# An antibody Fv against a DUF2489 domain-containing protein

The target was a DUF2489 domain-containing protein from Burkholderiales: MNEREMTERRRLVELAHAMLDGKLSFLEGAVQVHAIKNRLIGIAERDPDFDAFLTIMSETDHLPLEAQRLLWAPEALARLEPEFKRTEEWAKSFAPQACRKLIARFDTVGGESDDA

The starting heavy chain (HC) and light chain (LC), each numbered sequentially, were: VH: EVQLQESGPSLVKPSQTLSLTCSVTGDSVASGYWSWIRKFPGNKLEYMGYIDPEGDTDYHPSLKSRISITRDTSKNQYYLQLNSVTTEDTATYYCARGGLGYWGQGTSVTVSS VL: DIVLTQSPATLSVTPGDSVSLSCRASQSVAKPLHWYQQKSHESPRLLIKYANILQSGIPSRFSGSGSGTDFTLSINSVETEDFGMYFCQQLLRLPRTFGGGTKLEIK

The predicted pose of the binder on its target:
Amino acid sequence: MNEREMTERRRLVELAHAMLDGKLSFLEGAVQVHAIKNRLIGIAERDPDFDAFLTIMSETDHLPLEAQRLLWAPEALARLEPEFKRTEEWAKSFAPQACRKLIARFDTVGGESDDA
Amino acid sequence: EVQLQESGPSLVKPSQTLSLTCSVTGDSVASGYWSWIRKFPGNKLEYMGYIDPEGDTDYHPSLKSRISITRDTSKNQYYLQLNSVTTEDTATYYCARGGLGYWGQGTSVTVSS
Amino acid sequence: DIVLTQSPATLSVTPGDSVSLSCRASQSVAKPLHWYQQKSHESPRLLIKYANILQSGIPSRFSGSGSGTDFTLSINSVETEDFGMYFCQQLLRLPRTFGGGTKLEIK
Repeated sequence: MNEREMTERRRLVELAHAMLDGKLSFLEGAVQVHAIKNRLIGIAERDPDFDAFLTIMSETDHLPLEAQRLLWAPEALARLEPEFKRTEEWAKSFAPQACRKLIARFDTVGGESDDA
Repeated sequence: EVQLQESGPSLVKPSQTLSLTCSVTGDSVASGYWSWIRKFPGNKLEYMGYIDPEGDTDYHPSLKSRISITRDTSKNQYYLQLNSVTTEDTATYYCARGGLGYWGQGTSVTVSS
Repeated sequence: DIVLTQSPATLSVTPGDSVSLSCRASQSVAKPLHWYQQKSHESPRLLIKYANILQSGIPSRFSGSGSGTDFTLSINSVETEDFGMYFCQQLLRLPRTFGGGTKLEIK
């Protein structure tokens, strides 16, 4: 496994922790998890540990996130805020377990830290 | 505001390829998730697959060897190809946008010799 | 594949009755579950997202409940316009799958 692959796996674990800690929304985190999945080597086209994040992305593709929000008028974003909140609560009903599965699968730092 | 319309042949012979077009207005096929669903006689629905914003696809496993979903962003259309059809592929075919509840009107396809 | 079993297959009622339609998943789908209505010669119509979120333009007599494996669509005081097919769909696992449907018909 090359250093780039290890860096992507570490970033994935960091994103999962950030979502669990409430520092990153599940809607924003799903986009970033999906981007990392697409850069990882050997991840199956169908991978049950990533399915939940794909579900979040596909159900929220009409909501502006991150840089896209800068392209929207503040009053338009305010009108969408109730939907953002409802969707985040929906994602919270299943995404935490998916985050823990990603951590369990990809957290090599715990094992490698013991070697140091 | 998003509208989808299916078009293509209503009759296809066994072993041929079924080709359908979904024409989209009110949104861009380059963004979002664009799906094909079919309804068999007897009211059974099957989610066939989708194309995502990056142009990547996911297909139902039973169809994976013979299905293709593609798009043409300049025409704002996306397409279904289903190879080697049999009479069991007789269905009403729908295109749909994921997550927003927008469906085309459906197009009836009969596979018969 | 996650199998969604809808029951009953057919439900015959008189307008004004209140009914519940069941959708049961072969394994947990948490809350990524939608409900659709399809009348004769029409496309499916999204009624409820995420197990319990009523969509804009859908009458308040419709409601959804459940999480995990057991989900219910309830219709309070059925109206004549409500007759037709009802489908559930899970979106947690690929492939996304539909239930076999419940036909709501006039008694």

Every structure and outcome here came from computer prediction, and none from a laboratory measurement.

## The light-chain loops

The first variant carried LC L91I. The leucine packed against target E59, and its backbone hydrogen-bonded to target T55. Predicted affinity went down, so the starting design stayed. The variant had no reliable modelled pose. Isoleucine branches right beside the backbone, which may have disturbed a loop lying close to the target.

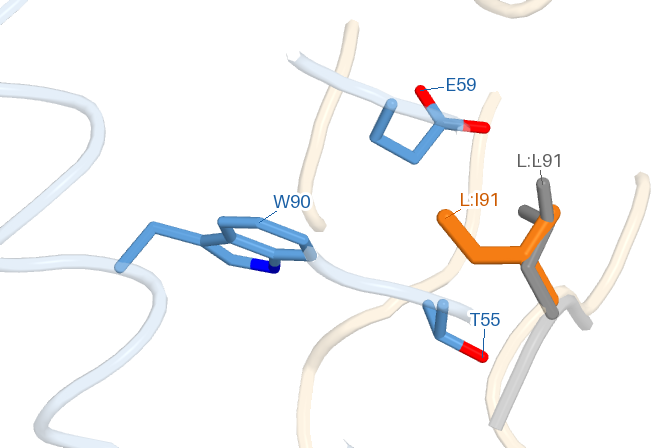
LC L91I with target T55, E59 and W90; in all close-ups the old side chain is gray, the new one orange and target residues blue. Dashes in these pictures mark polar contacts in a single prediction; the discussion ignores those that don't recur across predictions.

Next came LC P32V, at a proline that rested on target W90 and F94. On this prediction, the swap made binding much stronger, and it was carried forward. Valine touched the same aromatic rings, while LC L94 gained contact with target L54. Replacing the rigid proline may have let the loop settle better while keeping a small nonpolar group against those rings.

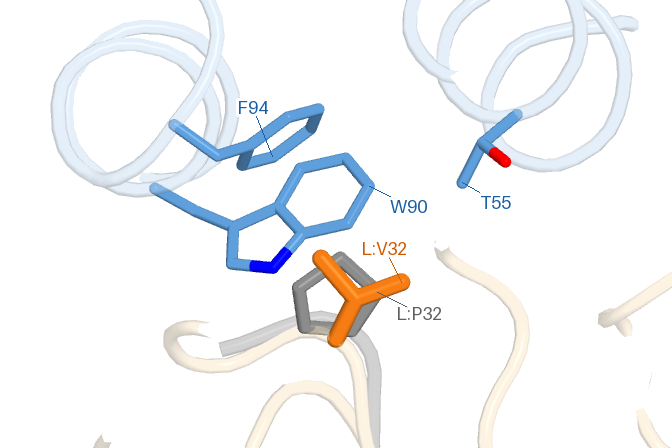
LC P32V with target T55, W90 and F94.

LC L92V and LC L94F were tried together. LC L92 packed against target A52 and F94. LC L94 lay against target R46, D51 and L54, with backbone hydrogen bonds to R46 and D51. In short, the predicted result was far worse, and both swaps were dropped. No dependable pose emerged. Valine may have been too short to reach its partners, but this pair could not separate the two effects.

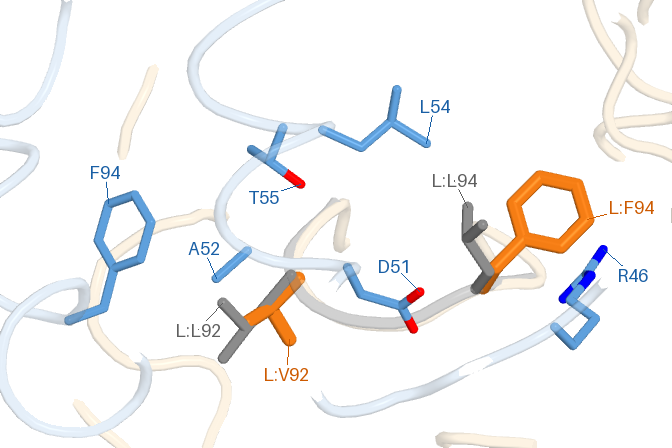
LC L92V and L94F, overlaid on the earlier design's pose, with target R46, D51, A52, L54, T55 and F94.

Another variant combined LC Y50I with LC R96H. The tyrosine packed against target E59 and W90, and the arginine hydrogen-bonded to target S58. In predicted binding, the best design so far kept a large advantage. The variant could not be placed with confidence. Histidine lacks arginine's reach and isoleucine lacks tyrosine's flat ring, so either could have contributed.

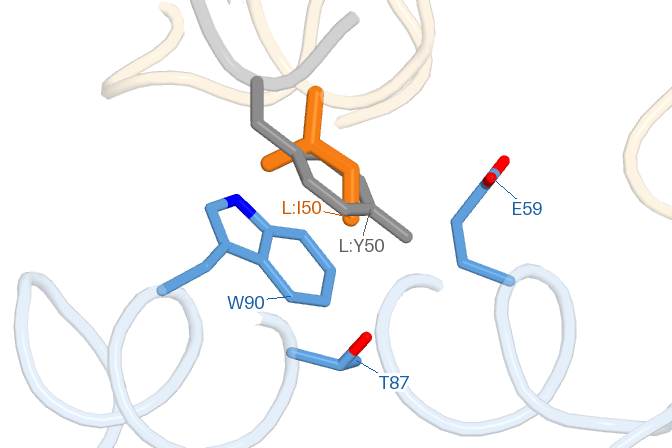
LC Y50I with target E59, T87 and W90.

## Both chains along the target's central helix

HC D56S was paired with LC L91Y. The aspartate only grazed target N38, while the leucine's backbone bonded to target T55. Modelled association deteriorated sharply, and the pair was discarded. The serine made no consistent contact. The tyrosine kept the backbone bond and pressed on target T55, E59 and W90, but HC L100 lost target H62. The bulky ring may have shifted the binder, although HC D56S could share the blame. Extra contacts did not guarantee a better fit.

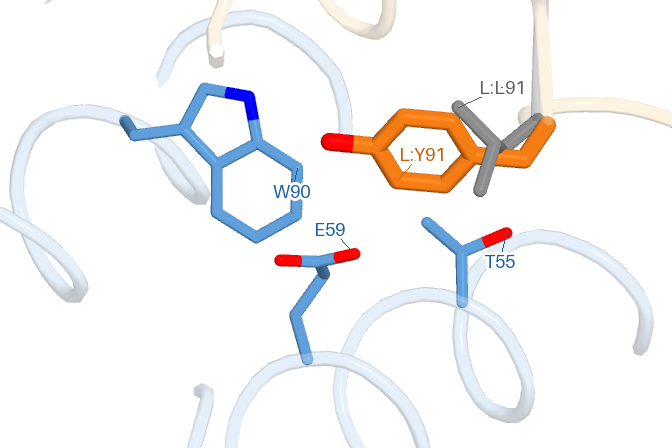
LC L91Y with target T55, E59 and W90.

The next swaps were HC Y33F and LC I53Q. The tyrosine lay across target L54, M57, S58 and D61, with a backbone hydrogen bond to D61, and the isoleucine packed against target R86. Predicted affinity went up, and both were kept. Phenylalanine retained these contacts except the packing on D61, while glutamine just brushed target R86 and W90. LC K49 gained a salt bridge to target E59, and HC L100 lost target H62. A plain ring may suit the nonpolar L54 and M57, and a polar amide the charged R86, but neither swap was tested alone.

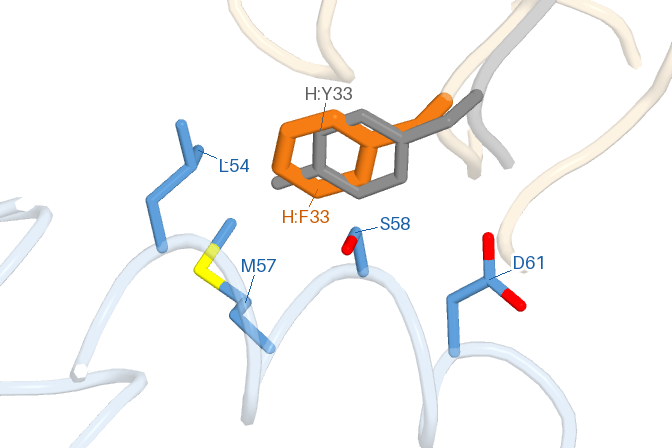
HC Y33F with target L54, M57, S58 and D61.

HC G99S was then combined with LC L94F. The glycine's backbone hydrogen-bonded to target E59. The leucine touched target R46, D51 and L54 and made a backbone bond to D51. On this prediction, binding became stronger, and the variant became the best design so far. Serine packed against target E59 and hydrogen-bonded to target D61, plausibly because its hydroxyl suited this acidic patch. Phenylalanine kept the R46 packing and the D51 bond. HC L100 regained target H62, while HC P61 lost target R46. The tolerance for LC L94F here cast suspicion on LC L92V in the earlier pair.

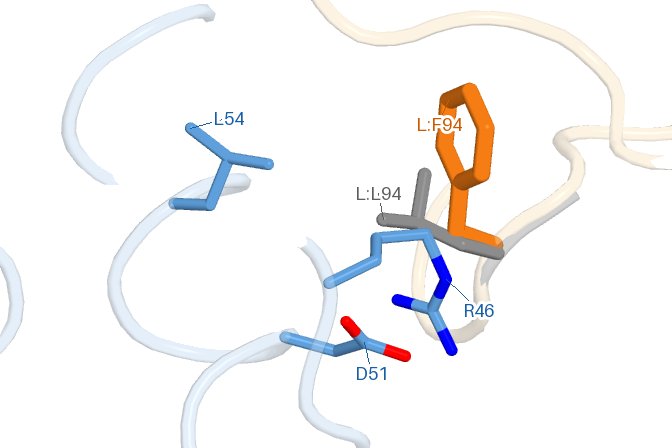
LC L94F with target R46, D51 and L54.

## The patches around target L54 and R46

One variant joined HC F33L to LC F94Y. The HC ring now covered target L54, M57, S58 and D61, while the LC ring rested on target R46. Each residue had a backbone bond, to target D61 and D51 respectively. In a word, the prediction was worse, so neither swap stayed. Tyrosine reproduced the old LC contacts, and LC A30 gained target F94, but leucine lost target L54 and M57. That lost nonpolar coverage was the likelier cause.

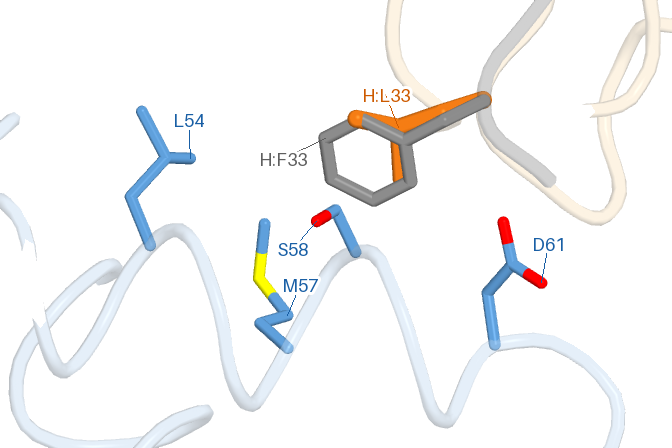
HC F33L with target L54, M57, S58 and D61.

HC F33L was also tried with LC F94L, replacing the same rings over the target M57 patch and target R46. The best design so far had a large advantage in predicted binding and was retained. HC L33 packed only on target L54 and S58, and LC Q53 lost target R86. LC L94 packed on target D51 and L54 and added a backbone bond to R46. New hydrogen bonds from HC D52 to target H34 and N38, and from HC D56 to N38, evidently did not compensate. Both HC F33L variants had lost target M57, suggesting that the ring's reach mattered.

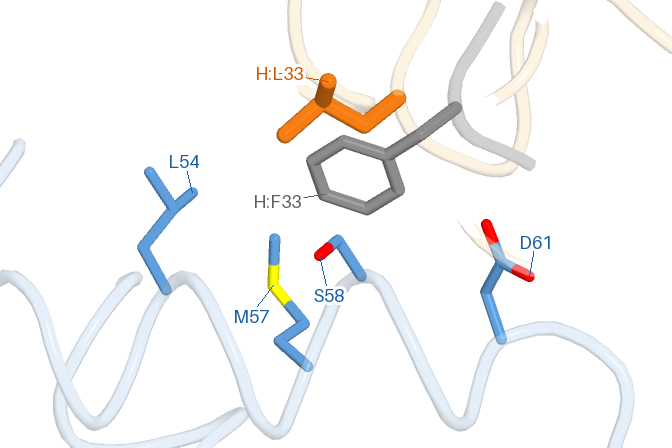
HC F33L with target L54, M57, S58 and D61.

## Around target E59 and W90

HC G98S came with LC Y50Q. The glycine made only glancing contact with target E59, and the tyrosine packed against target E59 and W90. Modelled association seemed to hold, and the best design so far was unchanged. Serine remained marginal, while glutamine kept W90 but lost E59. LC Q53 traded packing on target R86 for a hydrogen bond, LC K49 lost its salt bridge, and HC D58 approached the like-charged target E45. Gains and losses may have cancelled, but a ring at LC 50 was apparently not essential.

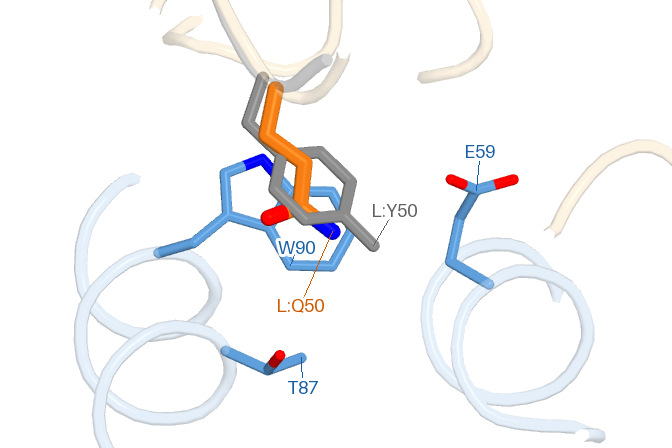
LC Y50Q with target E59, T87 and W90.

HC S99A was tested alongside LC Y50L. The serine touched target E59 and hydrogen-bonded to target D61, and the tyrosine lay against target E59 and W90. Predicted affinity fell steeply, and both swaps were dropped. The packing contacts survived, and HC R97 gained a bond to the target D61 backbone. However, alanine could not make serine's hydrogen bond, and the LC K49 salt bridge disappeared. Since the previous variant had tolerated losing that bridge, the missing hydroxyl was a plausible cause, though leucine could also have contributed.

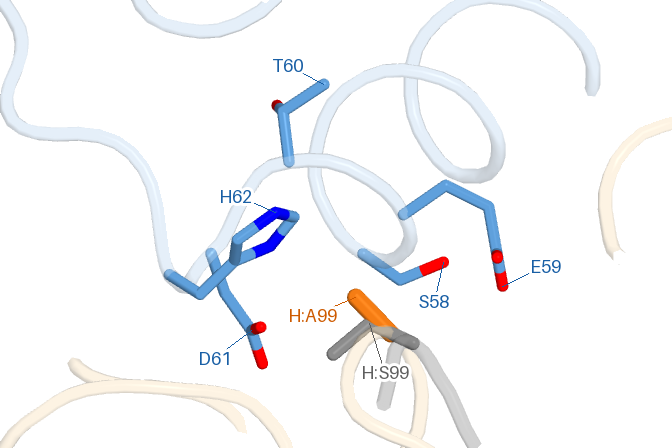
HC S99A with target S58, E59, T60, D61 and H62.

## Contacts on and around target S58

HC F33P and LC R96D changed two residues that met target S58, the ring by packing and the arginine by a hydrogen bond. On this prediction, they made binding much weaker, and neither was kept. No credible pose was found. Proline removes the broad ring and constrains the backbone, while aspartate brings negative charge toward an already acidic surface. Either could have been enough.

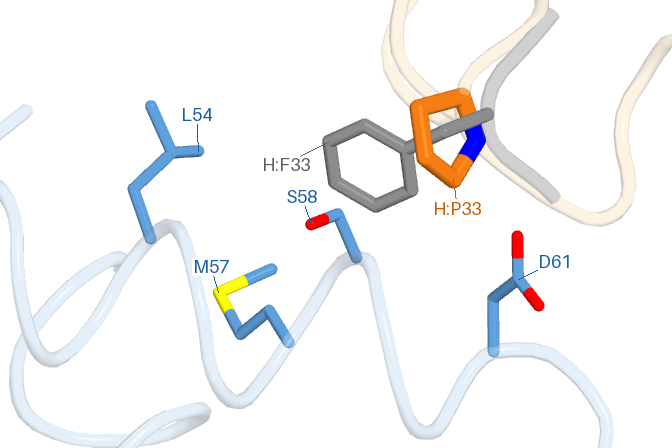
HC F33P, overlaid on the earlier design's pose, with target L54, M57, S58 and D61.

HC F33Q and LC Y50N put amides in place of the rings on the target L54–M57 patch and on target E59 and W90. The predicted verdict was far worse, and the pair was set aside. Glutamine hydrogen-bonded to target S58 and asparagine to target W90, but they no longer packed on target L54, M57, D61 or E59. HC Y50 also lost target L54, and HC S99 switched its bond from target D61 to the S58 backbone. The new polar bonds seemed a poor exchange for nonpolar coverage.

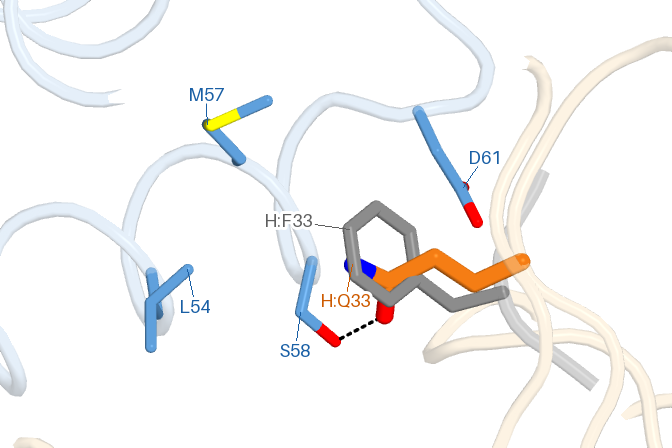
HC F33Q with target L54, M57, S58 and D61.

## The loops facing target F94, H62 and R46

LC L92P, made alone, replaced the leucine lying against target A52 and F94. In predicted binding, the advantage went to the best design so far by a wide margin. The variant had no trustworthy pose. Proline may have distorted the loop beside the LC L91 backbone bond. Like valine, it is also shorter than leucine, so lost reach could explain both results at this position.

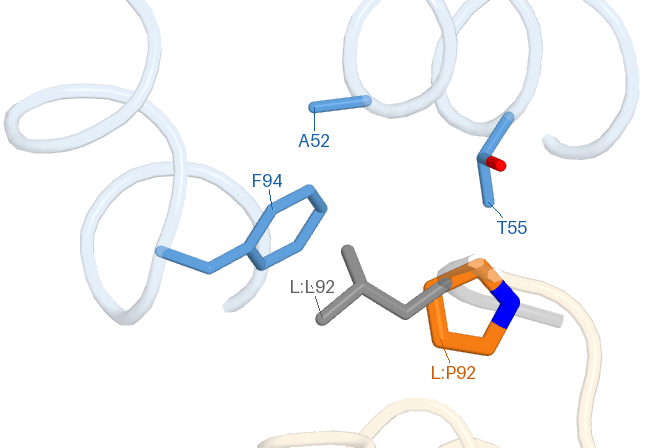
LC L92P with target A52, T55 and F94.

HC L100F was combined with LC Y50P. The leucine touched target H62, and the tyrosine touched target E59 and W90. Modelled association deteriorated greatly, and both were rejected. Phenylalanine found no steady partner, and proline kept only W90. HC F33 lost its packing on target D61 and HC S99 its bond to it, while HC D52 and K64 made new contacts with target H34 and E45 respectively. Either swap may have tilted the binder away from D61.

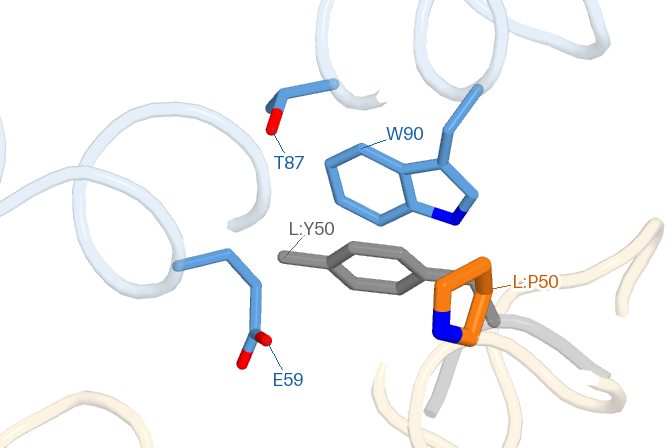
LC Y50P with target E59, T87 and W90.

LC F94L, made alone, restored the original leucine where the ring packed on target R46 and the backbone bonded to target D51. Predicted affinity stayed about the same, so phenylalanine remained. Leucine kept both contacts and added packing on target D51 and L54, while HC D56 reached target N38 and HC P61 regained target R46. This tie suggested that HC G99S had supplied the earlier gain when paired with LC L94F, and that HC F33L had caused the loss when paired with LC F94L.

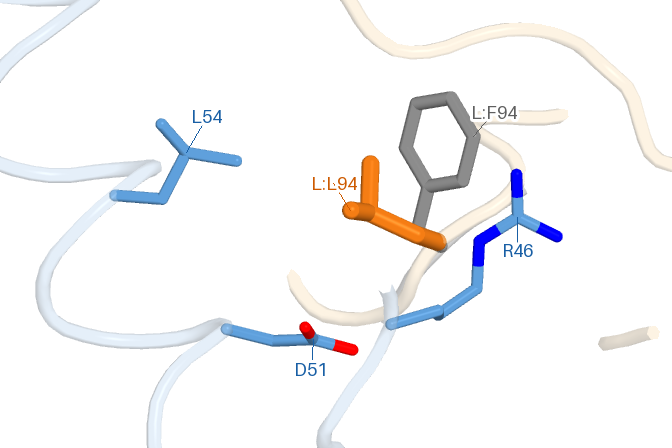
LC F94L with target R46, D51 and L54.

## What this target wants from a binder

The best design overall carried HC Y33F and G99S with LC P32V, I53Q and L94F. It had a confidently modelled interface and was predicted to bind far better than the start.

Its sequences were: VH: EVQLQESGPSLVKPSQTLSLTCSVTGDSVASGFWSWIRKFPGNKLEYMGYIDPEGDTDYHPSLKSRISITRDTSKNQYYLQLNSVTTEDTATYYCARGSLGYWGQGTSVTVSS VL: DIVLTQSPATLSVTPGDSVSLSCRASQSVAKVLHWYQQKSHESPRLLIKYANQLQSGIPSRFSGSGSGTDFTLSINSVETEDFGMYFCQQLLRFPRTFGGGTKLEIK

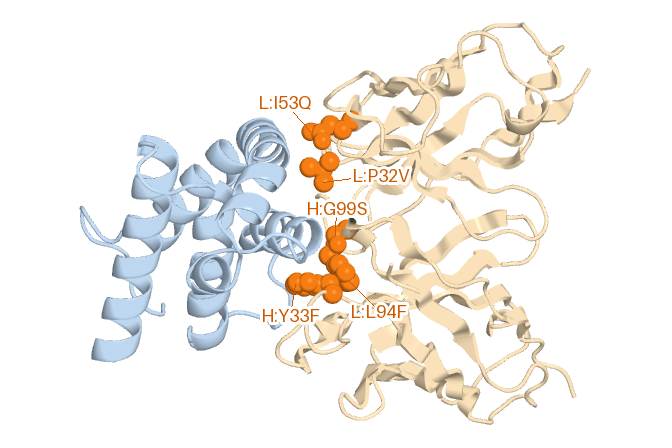
The final complex, with the target pale blue, the binder pale orange and side chains that differ from the start as orange spheres.

The predictions favored nonpolar cover on two target patches. An aromatic ring at HC 33 spanned target L54 and M57, while valine at LC 32 and leucine at LC 92 met the patch formed by target W90, F94 and A52. LC P32V gave the clearest single gain.

Along target S58, E59 and D61, the predictions favored hydrogen-bond donors and positive charge. HC S99 and R97 engaged D61, LC H34 and K49 engaged E59, and LC R96 reached S58, although not all were tested individually. Leucine was the preferred residue of those tried at LC 91, whose backbone bonded to target T55. LC 94 accepted leucine or phenylalanine beside target R46 and D51, and LC 50 tolerated glutamine in one pairing.

The predictions argued against smaller or polar replacements for the HC 33 ring, shortening LC 92, and isoleucine or tyrosine at LC 91. Variants that introduced proline, replaced LC R96 or lost the bond from HC S99 to target D61 all fared much worse in the models, though most involved paired swaps. Preserving these contacts appeared to matter more than adding new ones.